# Shaping a minibinder for a zinc-finger protein

Our target is a zinc-finger domain-containing protein from Oscillospiraceae, or possibly one domain of it.

Target sequence: MSDITKIRCRKCLLEDMDENDFLRDMRSHIAAYPADKKVSEEEYRQRLDFCKDCEKLVDGMCVLCGCYVELRALKIGMRCADIDKKW

Starting binder, 72 residues long: NMNAEEFRSHFERAVYRIQDLIEQGRKEEARRALHELRRIFERYKELVPDESESFILALKRLQRKIERLPPQ

The predicted pose of the binder on its target:
Amino acid sequence: MSDITKIRCRKCLLEDMDENDFLRDMRSHIAAYPADKKVSEEEYRQRLDFCKDCEKLVDGMCVLCGCYVELRALKIGMRCADIDKKW
Amino acid sequence: NMNAEEFRSHFERAVYRIQDLIEQGRKEEARRALHELRRIFERYKELVPDESESFILALKRLQRKIERLPPQ
Repeated sequence: MSDITKIRCRKCLLEDMDENDFLRDMRSHIAAYPADKKVSEEEYRQRLDFCKDCEKLVDGMCVLCGCYVELRALKIGMRCADIDKKW
Repeated sequence: NMNAEEFRSHFERAVYRIQDLIEQGRKEEARRALHELRRIFERYKELVPDESESFILALKRLQRKIERLPPQ
């Protein structure tokens, strides 16, 4: 199963370091986020699976919330921005 | 004045517009558009306090891409 950032990283592996800096920053924010405010790894994967199949995902960002889904889906207090609440 | 939903939509459209300028090599136009988007973010960021990290990452990403463009 491909991570949304890993799909983007295929291009980074063929390109210069500016996308590597972005992916490093993304991963750093995820790692630094308080563990007690993160959803379980299972719930996180389930949320991301919904986003990966969603037509509203563009370049890792949901067009409804303007957020990178890997950061939004991590947080206990967040829900999918769609009125239908995919998660 | 914008509400949170209007701000999110504005920000998202602005990101793709700046990306388009970058792809066309229009460095100074992209710089000016990004500077304006940062101003709007600073003005409205308290409407979306739990989402700021995502917006900040998007702004940093665009800044890096712009600065790697050749001079116009």

The target's site joins an acidic helical stretch, including Asp18, Glu19, Asp21 and Asp25, to a loop running through Val63, Cys65, Gly66, Cys67 and Tyr68. Its Arg72 and Lys75 add positive charge. The binder meets this surface mainly with helix 3, supported by helix 1.

All the structures and binding effects we discuss are computed, with none measured in a laboratory. Each variant edits the best binder so far, which we call the reference.

## 1. Arg64Tyr

With Arg64Tyr, predicted affinity decreases sharply. In the reference, this helix 3 arginine touches target Asp21 and forms a salt bridge with Asp25. Tyrosine removes a charge that probably suits this acidic patch, though the variant cannot be placed reliably.

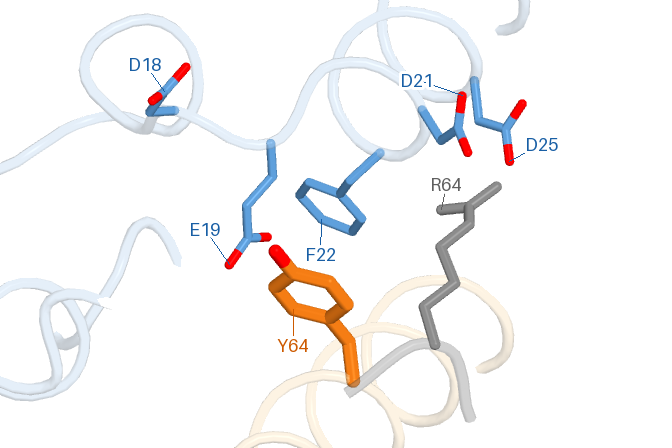
Arg64Tyr, with the old side chain gray, the new one orange, and target residues, including Asp21 and Asp25, blue. Only one of the repeated predictions is pictured each time, with dashes for its possible hydrogen bonds; only those that persist from model to model count as bonds in the text.

## 2. Leu57Glu

Leu57Glu is strongly disfavored by the calculation. The leucine, on helix 3, rests against target Asp25, Met26, His29 and Tyr68. No dependable complex emerges with glutamate, plausibly because it brings negative charge into a partly greasy patch beside an aspartate.

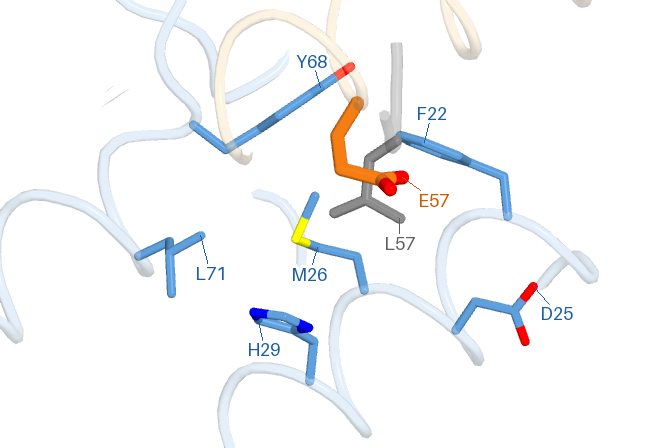
Leu57Glu with target Asp25, Met26, His29 and Tyr68.

## 3. Ser54Trp and Arg61Tyr

Pairing Ser54Trp with Arg61Tyr on helix 3 greatly decreases predicted affinity. The serine hydrogen-bonds to the backbone of target Tyr68, while the arginine forms salt bridges with target Glu19 and Asp59. The variant's placement is uncertain, and either added bulk or lost charge could be responsible.

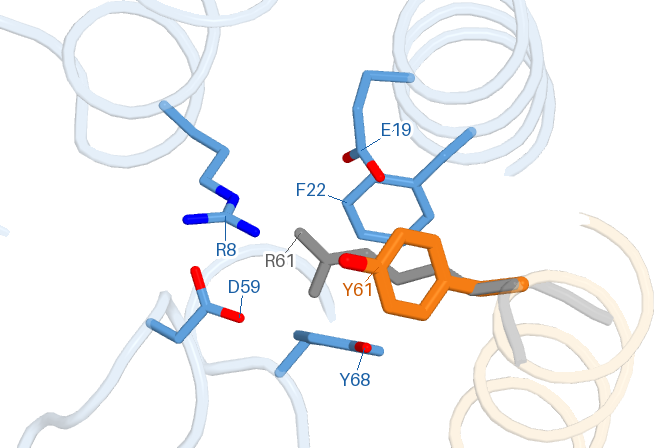
Arg61Tyr, laid onto the earlier design's pose, with target Glu19, Phe22, Asp59 and Tyr68.

## 4. Glu53Asp

The calculation strongly favors Glu53Asp, which becomes the reference. Glutamate at this helix 3 position simply leans on target His29. Aspartate keeps that contact, hydrogen-bonds to the histidine, touches target Leu71 and forms a salt bridge with Lys75. The shorter side chain seems to position the same charge better.

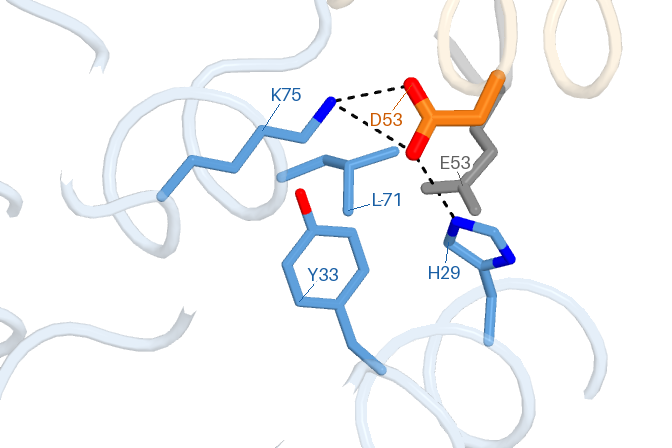
Glu53Asp with target His29, Leu71 and Lys75.

## 5. Arg8Pro and Arg61Trp

Predicted affinity decreases steeply with Arg8Pro and Arg61Trp. Proline only grazes target Cys65, where arginine rested, and may disturb helix 1. Tryptophan still meets target Phe22 but loses the salt bridge to Glu19 and the hydrogen bond to Tyr68. We cannot separate the two effects.

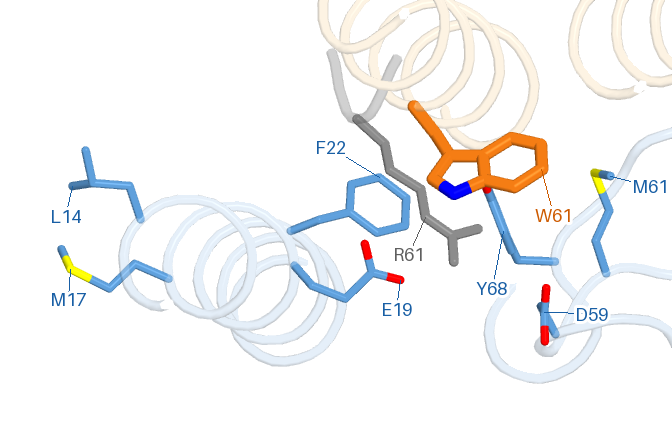
Arg61Trp with target Glu19, Phe22, Asp59 and Tyr68.

## 6. Glu12Arg and Phe55Tyr

Together, Glu12Arg and Phe55Tyr leave predicted affinity about level, so the reference stands. The arginine on helix 1 hydrogen-bonds to the backbone of target Val63, and the tyrosine on helix 3 to that of Cys65. Lost packing against target Gly66 and Cys67 may offset these gains.

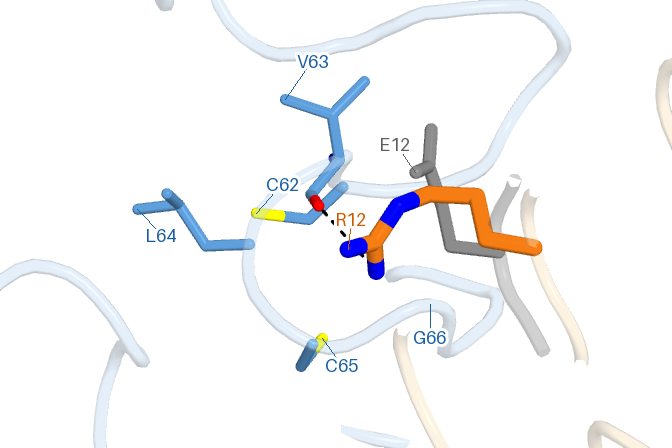
Glu12Arg with target Val63, Cys65 and Gly66.

## 7. Glu12Leu and Glu23Gln

Glu12Leu with Glu23Gln increases predicted affinity, and both helix 1 edits carry forward. Leucine touches target Val63 and Gly66, as glutamate did, and may suit that uncharged surface better. Position 23 goes from brushing target Lys6 to having no lasting contact. Neither edit can claim the credit alone.

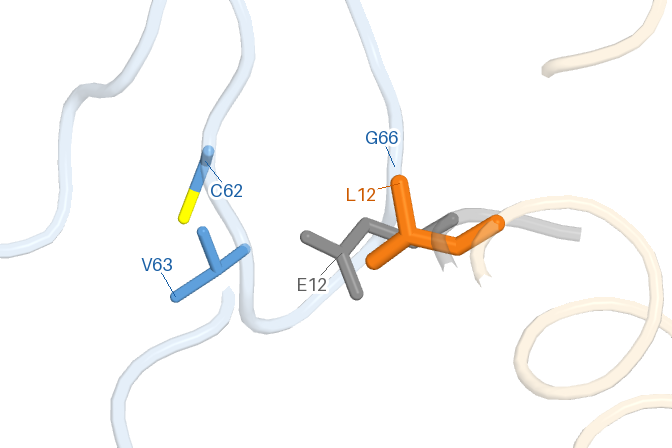
Glu12Leu with target Val63 and Gly66.

## 8. Asp53Lys and Ser54Asp

The pair Asp53Lys and Ser54Asp is heavily disfavored by the calculation, and no reliable arrangement is found. We can infer two possible problems. Lysine reverses the charge that paired with target Lys75, and the new aspartate may fit poorly where serine bonded to the backbone of target Tyr68.

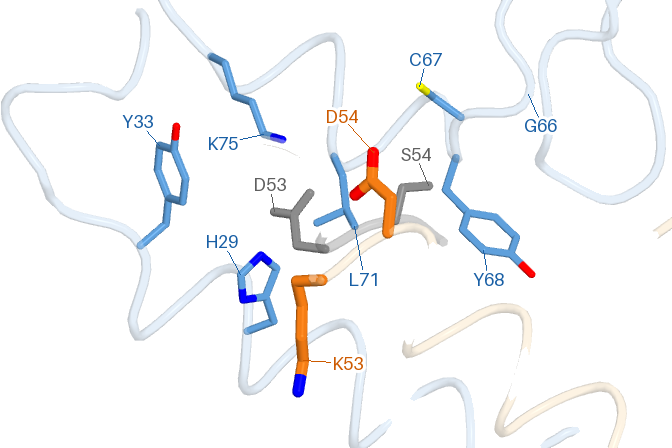
Ser54Asp and Asp53Lys with target His29, Cys67, Tyr68 and Lys75.

## 9. Ser54Phe

Ser54Phe alone brings a large decrease in predicted affinity. The ring keeps contact with target Cys67 and reaches Leu71, Arg72, Lys75 and Met78, but the hydrogen bond to the Tyr68 backbone disappears. Binder Leu12 also loses its hold on the target loop. Wider contact apparently cannot repay those losses.

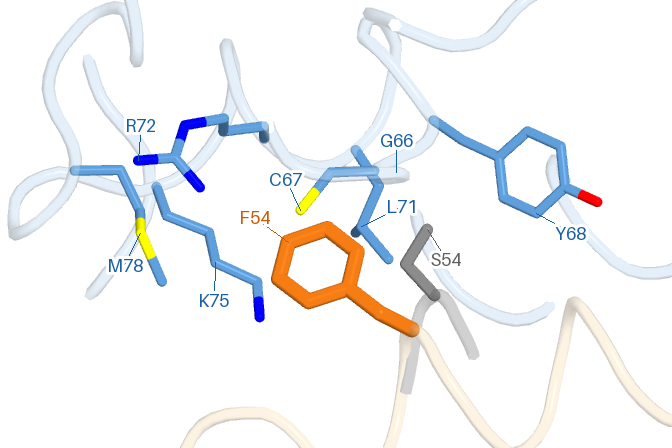
Ser54Phe with target Cys67, Tyr68, Leu71 and Arg72.

## 10. Arg61Val

Arg61Val is disfavored by the calculation. Valine retains contact with target Phe22 but gives up the salt bridges to Glu19 and Asp59 and the hydrogen bond to Tyr68, and the binder shifts. This position seems to need arginine's reach and charged tip.

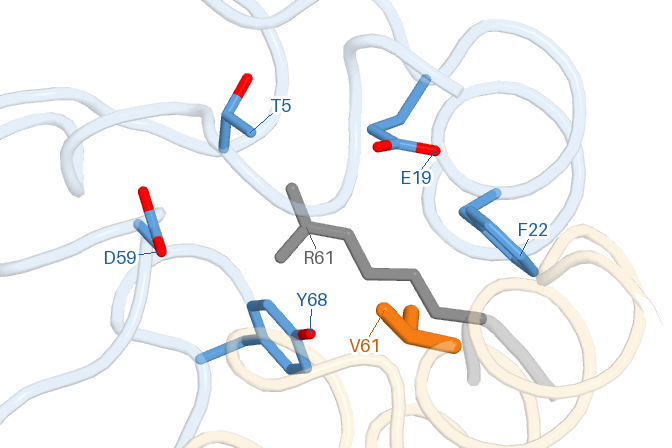
Arg61Val with target Glu19, Phe22, Asp59 and Tyr68.

## 11. Phe55Ala

Predicted affinity is essentially unchanged by Phe55Ala, and we keep the reference. Phenylalanine lies against target Gly66, whereas alanine makes no persistent contact. That suggests the ring contributes little.

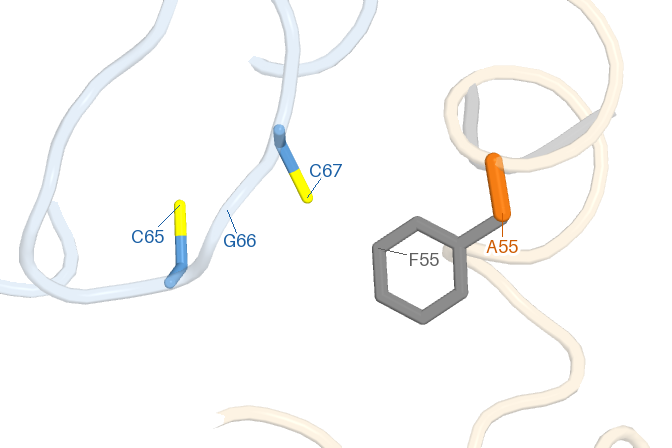
Phe55Ala with target Cys65, Gly66 and Cys67.

## 12. Phe55Arg

With Phe55Arg, predicted affinity increases, giving us a new reference. Arginine trades packing against target Gly66 for a hydrogen bond to the backbone of Cys65, which binder Arg8 also touches again. Tyrosine made a similar bond in variant 6 without a net gain, so arginine's charge or reach may matter, or the accompanying edit there may have masked a benefit.

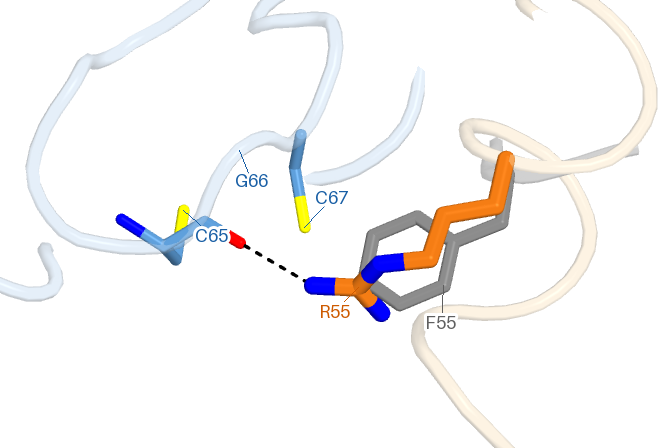
Phe55Arg with target Cys65, Gly66 and Cys67.

## 13. Tyr16Phe and Ser54His

The calculation disfavors Tyr16Phe combined with Ser54His. On helix 1, tyrosine only skims the target, while phenylalanine settles against its Val58 and Met61. Histidine preserves the backbone bond to target Tyr68 and also reaches Leu71 and Arg72. These contacts do not explain the decrease.

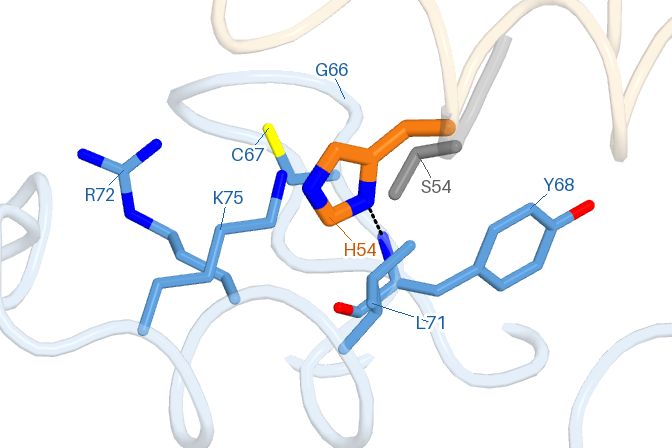
Ser54His with target Cys67, Tyr68, Leu71 and Arg72.

## 14. Glu51Asp

Glu51Asp decreases predicted affinity. Either acid at this helix 3 position touches target Cys67 and pairs with Arg72. Elsewhere, binder Asp53 loses target Leu71, while binder Gln19 gains a hydrogen bond to target Asp59. No clear cause emerges, but notice that the shortening favored at position 53 does not transfer here.

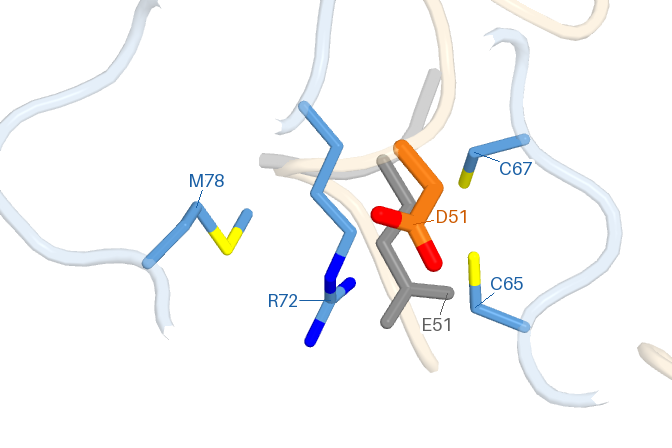
Glu51Asp with target Cys67 and Arg72.

## 15. Leu57Phe

Leu57Phe is roughly neutral in the calculation and is not kept. Leucine contacts target Asp25 and Met26, and the ring adds Phe22, His29, Tyr68 and Leu71. Meanwhile, binder Arg64 and Lys65 lose salt bridges to target Asp21 and Glu19, respectively, perhaps cancelling the extra packing.

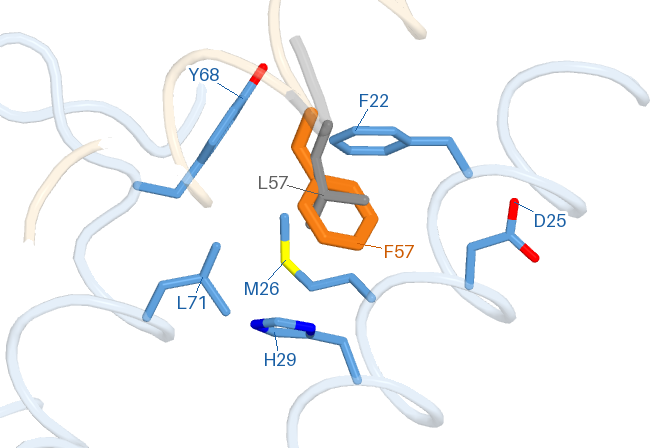
Leu57Phe with target Phe22, Asp25, Met26 and His29.

## 16. Glu51Ile and Leu57Tyr

A large decrease in predicted affinity follows Glu51Ile with Leu57Tyr. Isoleucine still touches target Cys67 but cannot form the salt bridge with Arg72. Tyrosine spreads further than leucine and hydrogen-bonds to target Asp25, while binder Ala58 loses target Tyr68. The missing charge, the larger side chain or both may be responsible.

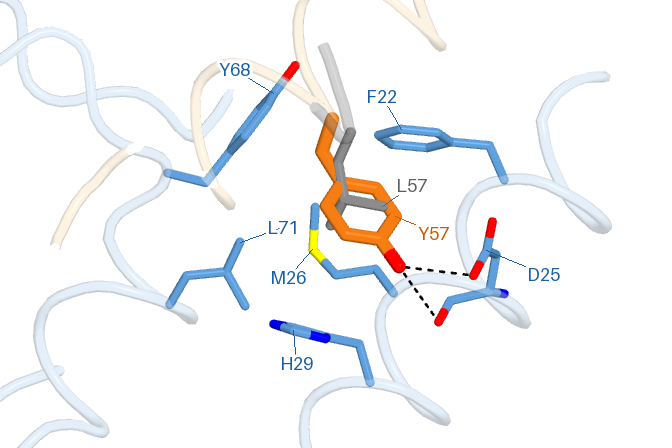
Leu57Tyr with target Phe22, Asp25, His29 and Tyr68.

## What this target wants from a binder

The best design is variant 12, carrying Glu12Leu, Glu23Gln, Glu53Asp and Phe55Arg. The calculation favors it strongly over the start and models its interface with confidence.

Final sequence: NMNAEEFRSHFLRAVYRIQDLIQQGRKEEARRALHELRRIFERYKELVPDESDSRILALKRLQRKIERLPPQ

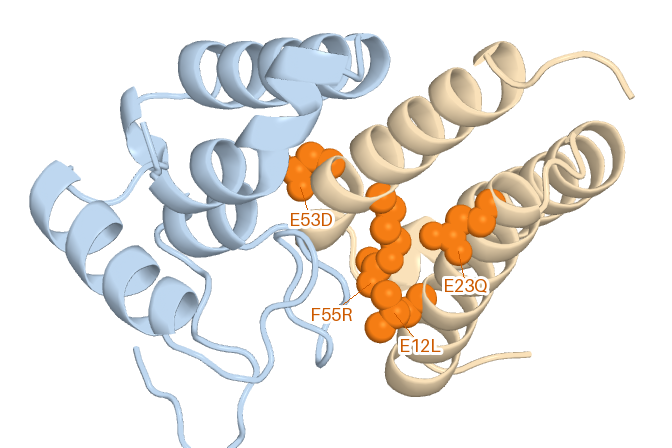
The final complex, with the target pale blue, the binder pale orange, and side chains that differ from the start as orange spheres.

The predictions favor an interface carried by helix 3, with charges that complement the target's. Binder Arg61 and Arg64 face the acidic patch, while binder Glu51 and Asp53 pair with target Arg72 and Lys75. Length matters too, with the longer acid preferred at 51 and the shorter at 53.

Along the target loop, they favor a small serine at binder position 54 and arginine at 55, both hydrogen-bonding to backbone. Position 57 suits a hydrophobic side chain, with leucine and phenylalanine about equal. On helix 1, Leu12 is favored in company with Gln23.

The predictions argue against replacing the arginines at 61 and 64, putting an acid at 57, or enlarging position 54. Touching more of this target does not by itself increase predicted affinity.